# Substitutions in a nanobody against an aminopeptidase N C-terminal domain-containing protein

The target was an aminopeptidase N C-terminal domain-containing protein from Gammaproteobacteria.

Target sequence: YSDEELAFLIQHETNGFNQWQATQTLLERILLEDNSADTYIQAIQSTLPELVGSDPLLASRLFDVPTEGYLGSRIDQNYAPADIHVKREALLNRLAQELGSFWKDT

Starting nanobody, numbered sequentially along the chain: QVQLVESGGGLVQAGGSLRLSCAASGFIVSDHSMYWYRQAPGKEREWVAAIINFGITMEYADSVKGRFTISRDNAKNTVYLQMNSLKPEDTAVYYCYVRIRRMYWGQGTQVTVSA

This is the structural model for those sequences.
Amino acid sequence: YSDEELAFLIQHETNGFNQWQATQTLLERILLEDNSADTYIQAIQSTLPELVGSDPLLASRLFDVPTEGYLGSRIDQNYAPADIHVKREALLNRLAQELGSFWKDT
Amino acid sequence: QVQLVESGGGLVQAGGSLRLSCAASGFIVSDHSMYWYRQAPGKEREWVAAIINFGITMEYADSVKGRFTISRDNAKNTVYLQMNSLKPEDTAVYYCYVRIRRMYWGQGTQVTVSA
């Protein structure tokens, strides 16, 4: 699936596991393949207002950024010490800025 | 074929400034996150700065924050590290880095800061 097709699944899919799986695929592409975060963020922003009311547990899972350990296990070769860490932290900071208005972020 | 070539290193007095350049070929710098690392004699290579490809996000190690600025010029396919208020502790070989499925490093450029 393209990034746009995955974003469509996040916005319109009725199965919560499929929505979550689409988020994880986009997040992995952002962090490992240097894809833009815009498609993921826009899809979350369009879905989140309804989902917070109807399924708050699923809403919280759509923000589950893969761990550094998981991301490191996906890379075929060695990587520089800060490569994944710095990029994951930058993504978390952007999510806090773009989506923090929907709920408390501790 | 991916290549990274650093330049701009040299000898400078403490408090001085240098601008490092990383000329890239074989890929478009705006499509990827780009990093500067450095390695002082007898030490492990350490991260210095990054320009992250999603959004206009620049990240810095605490030891250089406020003194160093990473930037890029997409027309020249080049990444820069502006180093101000240099200290003897900044003496190192500076490396440009990108990961595109595997690690790519430049050859490094020496920066020496005298007291």

All structures and outcomes here are a model's predictions, plausible but never verified by measurement.

## F54Q and R99H

This variant came out behind the starting design in the prediction. In CDR2, Phe54 had nestled among the target's Ile30, Ala37, Lys87, Ala90 and Leu91; glutamine added hydrogen bonds but kept only the packing against Ile30. In CDR3, histidine lost Arg99's salt bridge to target Asp83 and its hydrogen bond to the Leu32 backbone. Either loss could have been responsible.

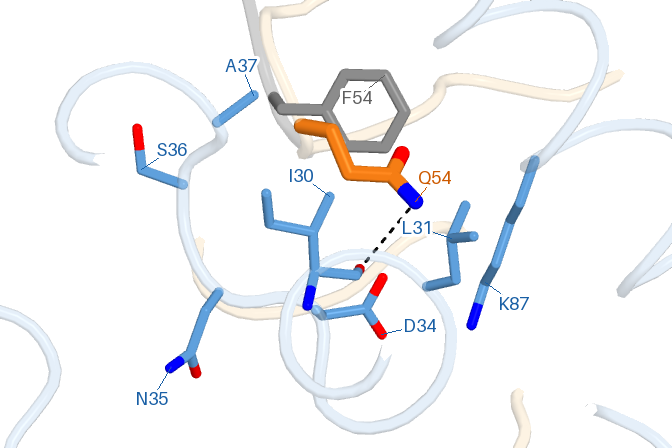
F54Q near target Ile30, Ala37 and Lys87, with the old side chain gray, the new one orange and target residues blue. Each close-up shows one of several predicted models, with close polar atoms joined by dashes; the discussion ignores those that don't recur across predictions.

## S33L and N53D

These substitutions were predicted to diminish binding greatly, and the model could not place the nanobody reliably. Ser33 in CDR1 had only grazed target Asp34 and Lys87, while Asn53 in CDR2 had hydrogen-bonded to the Asp34 backbone. Leucine may have been too bulky, or the new aspartate repelled by Asp34.

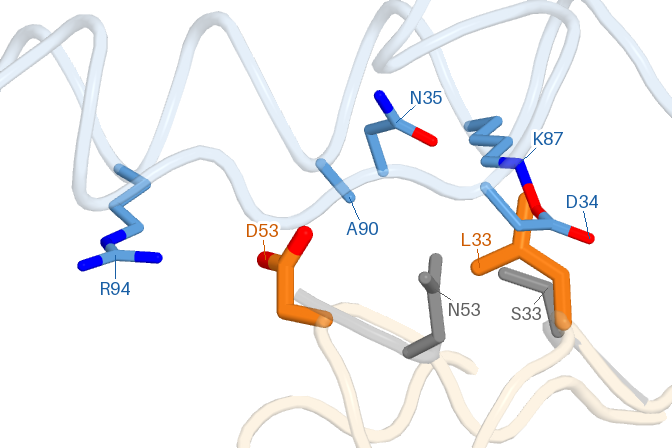
S33L and N53D overlaid on the earlier pose, near target Asp34 and Lys87.

## Y97F and R99N

This CDR3 pair was expected to hurt. Phenylalanine still rested against target Ala80 and Asp83 but, lacking a hydroxyl, lost Tyr97's hydrogen bonds to both. Asn99 replaced the salt bridge to Asp83 with a neutral hydrogen bond. Both substitutions thus left that carboxylate less well partnered, a plausible cost.

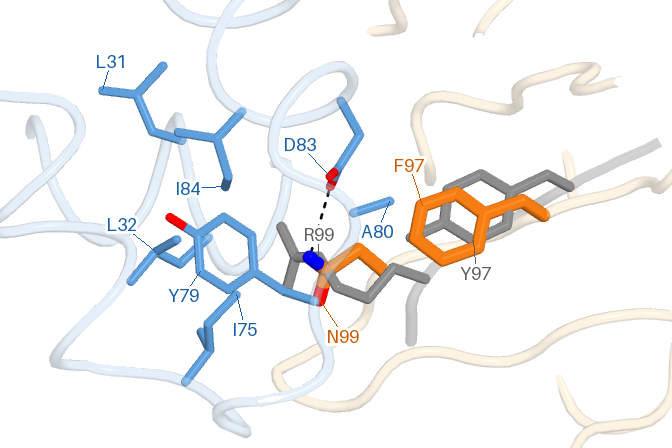
Y97F and R99N near target Leu32, Ala80 and Asp83.

## Y35R and Y97F

By the model, this variant was far less likely to bind, with no dependable pose. Tyr35 in CDR1 had lain against target Asp83 and Val86 and hydrogen-bonded to the Asp83 backbone. Since the previous variant had docked despite Y97F, suspicion fell on Arg35, whose charge might have clashed with target Lys87.

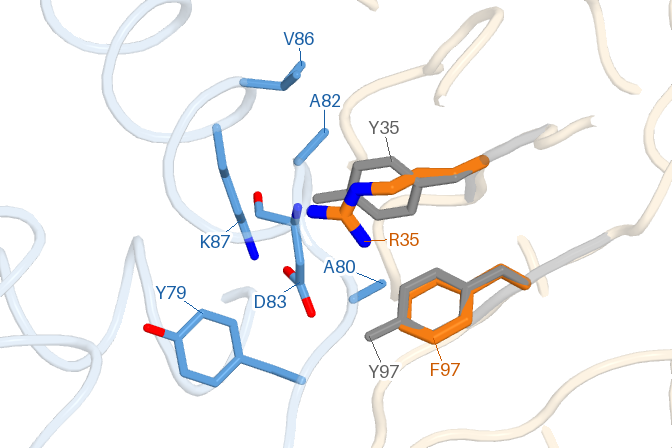
Y35R and Y97F overlaid on the earlier pose, near target Ala80, Asp83, Val86 and Lys87.

## R101K

The prediction was essentially unchanged. Both arginine and lysine at this CDR3 position merely brushed target Gln77, so little seemed at stake. The starting nanobody remained the working design.

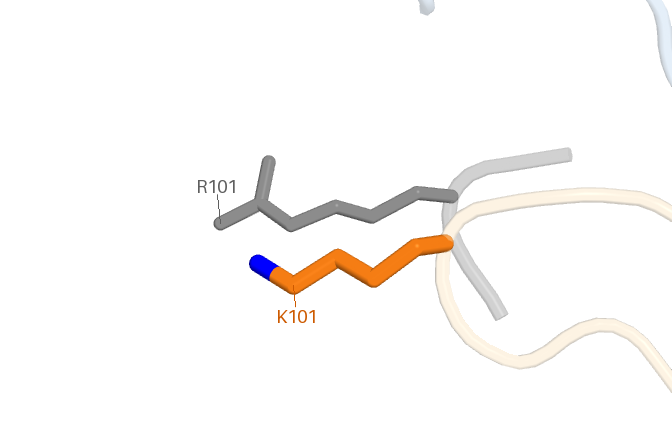
R101K, with no target residue close enough to draw.

## Y35V and N53S

This variant was expected to be a much weaker binder and had no trustworthy pose. Valine could offer neither Tyr35's ring nor its hydrogen bond to the target's Asp83 backbone. Serine shortened the side chain facing target Asp34, and the effects could not be separated.

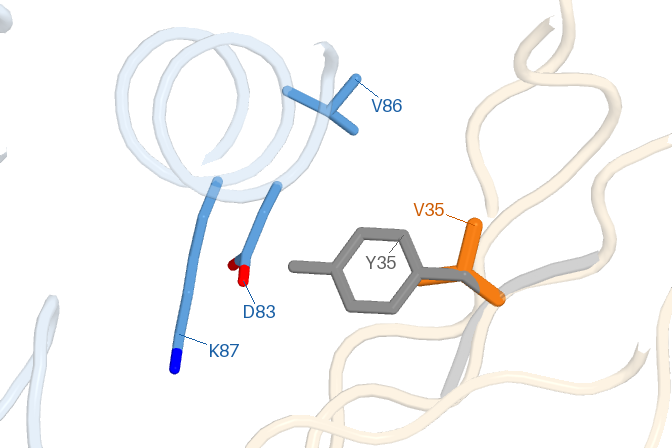
Y35V overlaid on the earlier pose, near target Asp83, Val86 and Lys87.

## H32R

This substitution was predicted to boost binding. His32 in CDR1 had hydrogen-bonded to Asp34, in a target loop. Arginine formed a salt bridge there and reached the backbone of target Glu33, while binder Ser33 gained hydrogen bonds to Asp34. A long, positive side chain apparently suited this acidic patch, and H32R entered the working design.

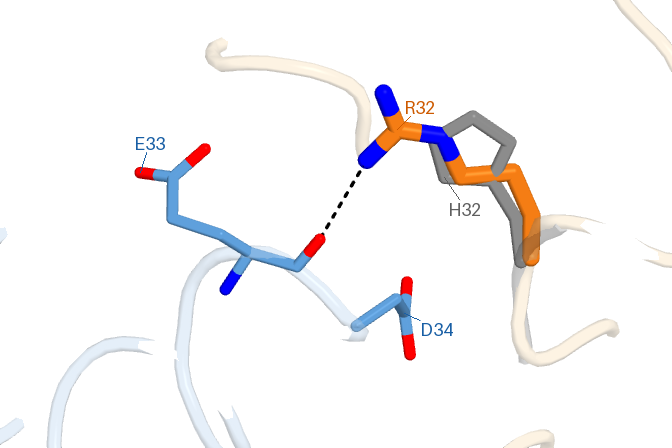
H32R beside target Glu33 and Asp34.

## I56L

The variant came out about level in the prediction. Neither isomer at this CDR2 position made lasting contact with the target, and the working design kept isoleucine.

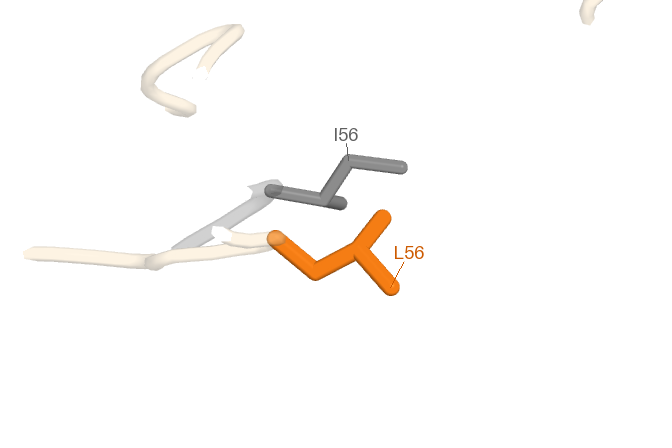
I56L, with no target residue near enough to show.

## S33E and E59V

Together these were expected to hurt badly, and no reliable pose emerged. Glutamate replaced Ser33, now a hydrogen-bond partner of target Asp34, and may have set like charges against each other. In CDR2, valine shortened a side chain that had lain against target Val86 and Ala90.

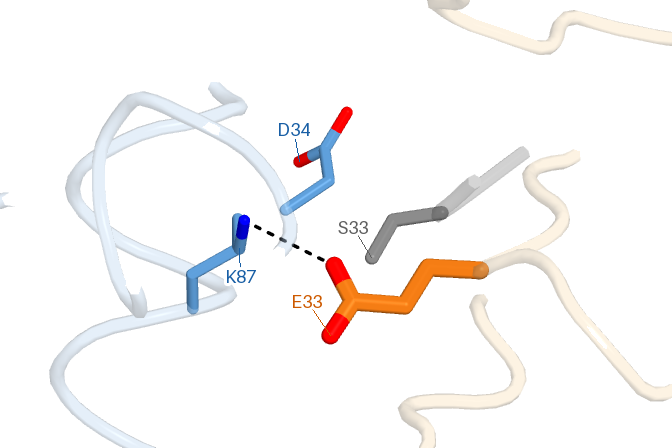
S33E near target Asp34 and Lys87.

## R32K and E59D

This variant was expected to be a weaker binder than the working design. Lys32 still touched target Asp34 but lost both the salt bridge and the hydrogen bond to the Glu33 backbone. The shorter Asp59 scarcely reached target Val86. Keeping the charges was apparently not enough; reach and shape seemed to matter too.

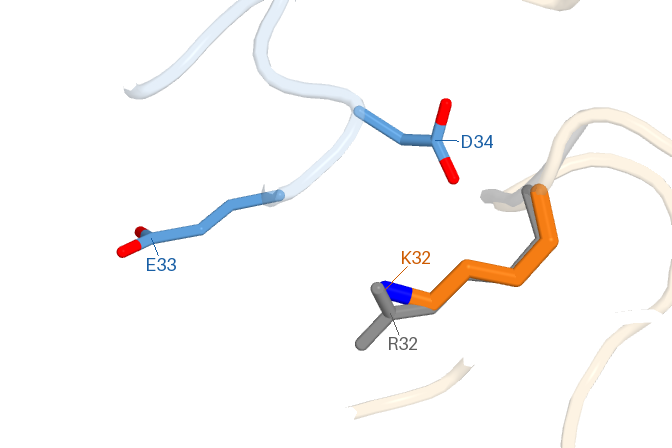
R32K beside target Glu33 and Asp34.

## Y35E and F54W

This pair came out ahead in the prediction. Trp54 spread across target Ile30, Leu31, Asp34, Lys87, Ala90 and Leu91 and hydrogen-bonded to the Ile30 backbone, while its own backbone bonded to target Arg94. Binder Ile56 also settled against target Arg94 and Gln97.

Glu35, however, lost the tyrosine's hydrogen bond and put a negative charge beside target Asp83. The larger ring at position 54 may have outweighed that cost, though neither substitution was tested alone. Both were carried forward.

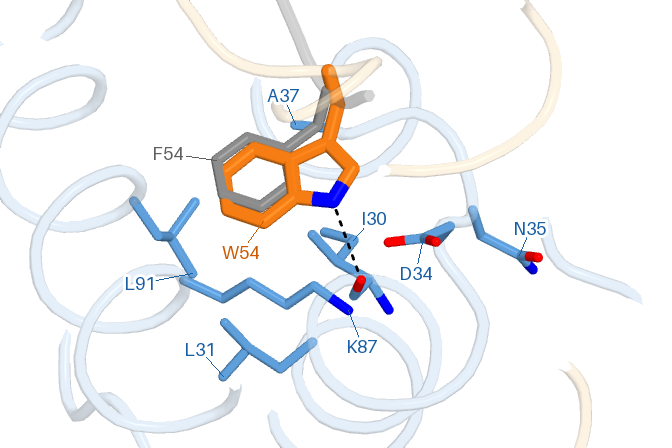
F54W among target Ile30, Leu31, Asp34, Lys87 and Leu91.

## S33T and I56L

The model made this variant far less likely to bind. Thr33 preserved the hydrogen bonds to target Asp34 and added contact with Lys87. Leu56 lost isoleucine's hold on target Arg94 and Gln97, and binder Trp54 lost its Ile30 hydrogen bond and Leu31 contact. I56L had been neutral earlier, but may have become costly once that position joined the interface.

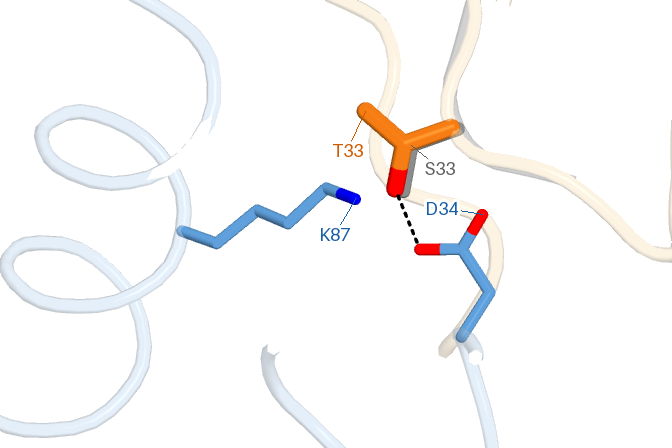
S33T beside target Asp34 and Lys87.

## S33T and M58A

This combination was predicted to diminish binding. Thr33 again kept the bonds to target Asp34 and touched Lys87, while CDR2 position 58 had no stable contact before or after. Elsewhere, binder Glu35 and Tyr37 lost contacts with target Asp83. Threonine's extra methyl may have nudged the interface, but the contacts did not settle the cause.

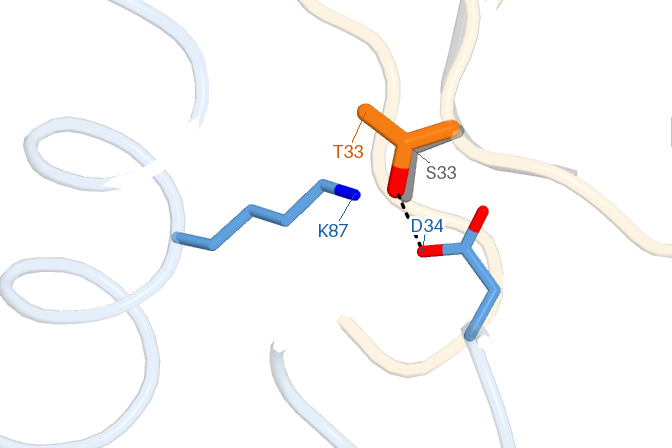
S33T and the neighboring target residues Asp34 and Lys87.

## S33R and I52Y

This variant fell far behind in the prediction and could not be docked with confidence. Ile52 in CDR2 had fitted against Val86, Lys87 and Ala90 on a target helix, and Ser33 against target Asp34. Both replacements were larger, so crowding was a reasonable explanation.

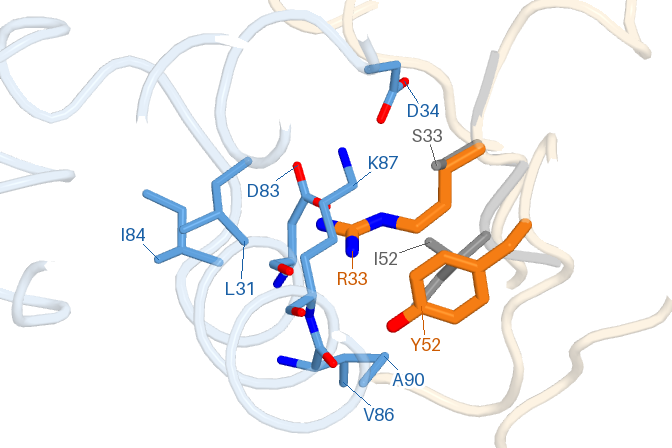
S33R and I52Y overlaid on the earlier pose, near target Asp34, Val86, Lys87 and Ala90.

## R32N and E35R

A much weaker binder was expected from these substitutions, with no credible pose. Asparagine shortened Arg32, whose remaining contact was a hydrogen bond to the target's Glu33 backbone. Arg35 might have seemed a natural partner for target Asp83, yet both variants carrying it lost their pose, perhaps because of nearby target Lys87.

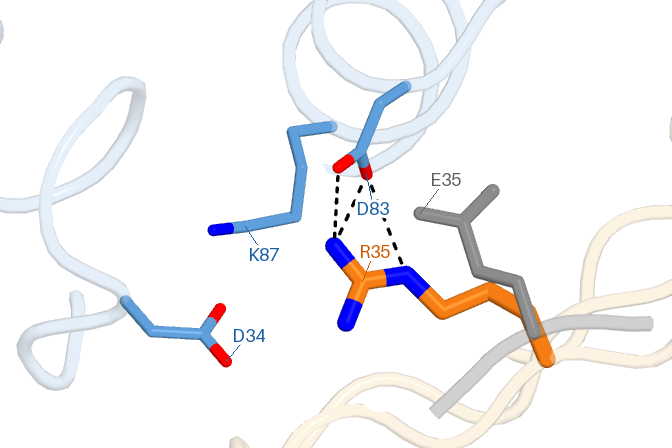
E35R near target Asp34, Asp83 and Lys87.

## W54F and I56G

This pair was expected to hurt. Phe54 stayed against target Ile30, Leu31, Lys87 and Leu91 but lost tryptophan's hydrogen bonds and its contacts with Asp34 and Ala90. Glycine left no side chain to meet target Arg94 and Gln97. The thinner CDR2 packing probably explained the decline.

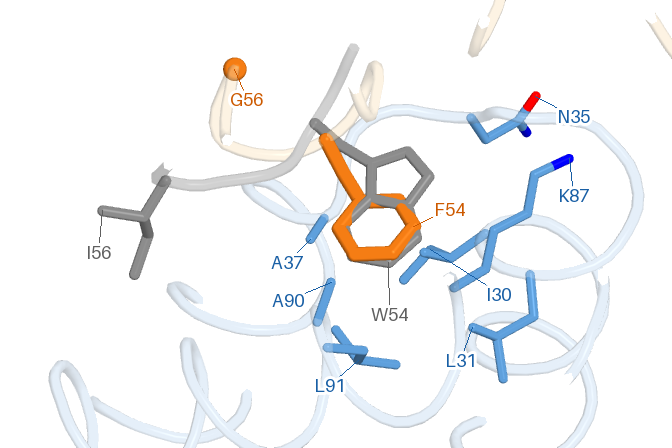
W54F and I56G near target Ile30, Leu31, Lys87 and Leu91.

## E35Y and N53A

By the model, this variant was more likely to bind. Restoring Tyr35 removed the like charge beside target Asp83, hydrogen-bonded to that residue's backbone and side chain, and covered Val86. Ala53 gave up a hydrogen bond but still touched target Asp34. The contacts pointed to tyrosine as the likelier contributor, without isolating it. Both substitutions joined the working design.

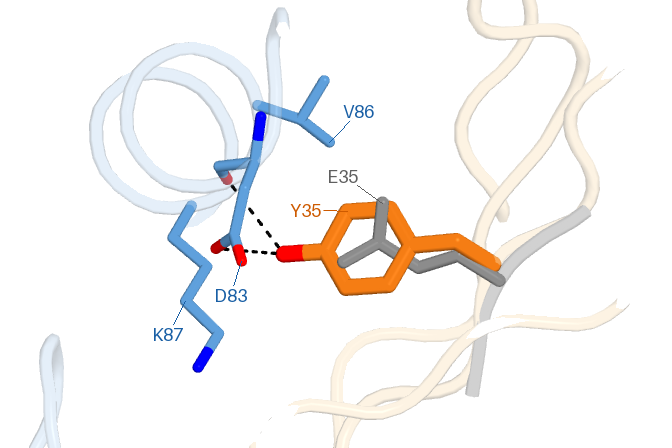
E35Y beside target Asp83, Val86 and Lys87.

## S33G and I56P

These substitutions were predicted to diminish binding sharply, leaving the pose undetermined. Glycine removed the Ser33 hydroxyl that bonded to target Asp34. Proline replaced an isoleucine lying against target Asn93, Arg94 and Gln97, and may also have distorted CDR2.

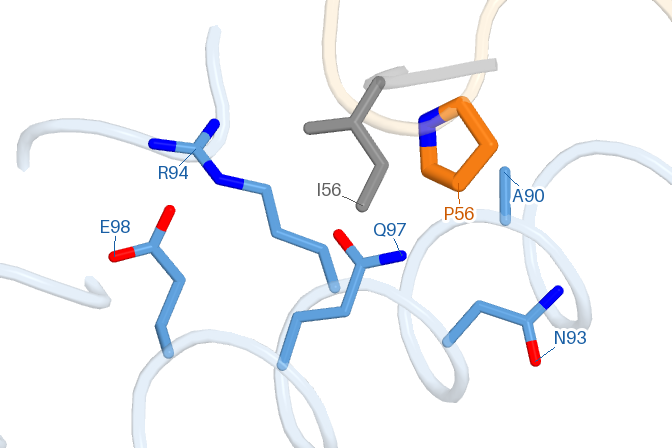
I56P near target Asn93, Arg94 and Gln97.

## The resulting design

The best design carried H32R, N53A and F54W, with Tyr35 restored. It was expected to be a much stronger binder than the starting nanobody, and its interface was modelled with confidence.

Final sequence: QVQLVESGGGLVQAGGSLRLSCAASGFIVSDRSMYWYRQAPGKEREWVAAIIAWGITMEYADSVKGRFTISRDNAKNTVYLQMNSLKPEDTAVYYCYVRIRRMYWGQGTQVTVSA

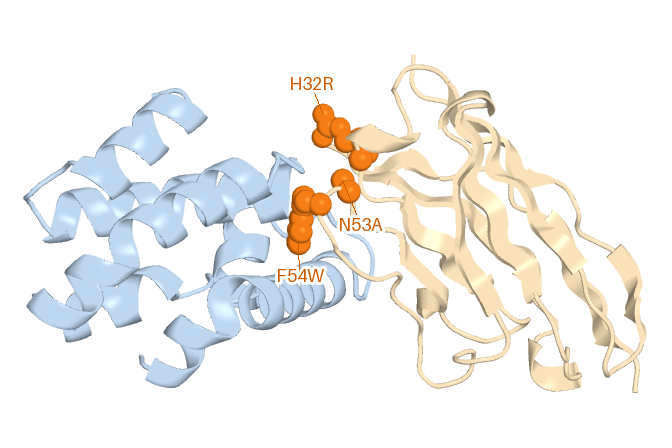
The final complex, with the target pale blue, the binder pale orange and side chains differing from the start as orange spheres.

## What the predictions favor against this target

The predictions favored a large aromatic at binder position 54, ideally tryptophan, filling the largely hydrophobic site between the target helices bearing Ile30 and Leu91. Isoleucines at binder positions 52 and 56 extended that packing along the target from Val86 to Gln97.

Target Asp83 was best served by the hydroxyls of binder Tyr35 and Tyr97 and the charge of Arg99. Around target Glu33 and Asp34, the model preferred binder Arg32 and a small, hydrogen-bonding Ser33, with alanine tolerated at position 53. Binder Glu59 and Trp47 covered target Val86, while Tyr37, Met103 and Trp105 met the target loop around Ala80; of these, only Glu59 was varied.

The predictions argued against replacing Ser33, putting arginine or valine at 35, enlarging Ile52, shrinking Trp54, disturbing Ile56 once it was engaged, and removing the polar partners of target Asp83. Because these warnings came from paired substitutions, the blame attached to any single position remained an inference.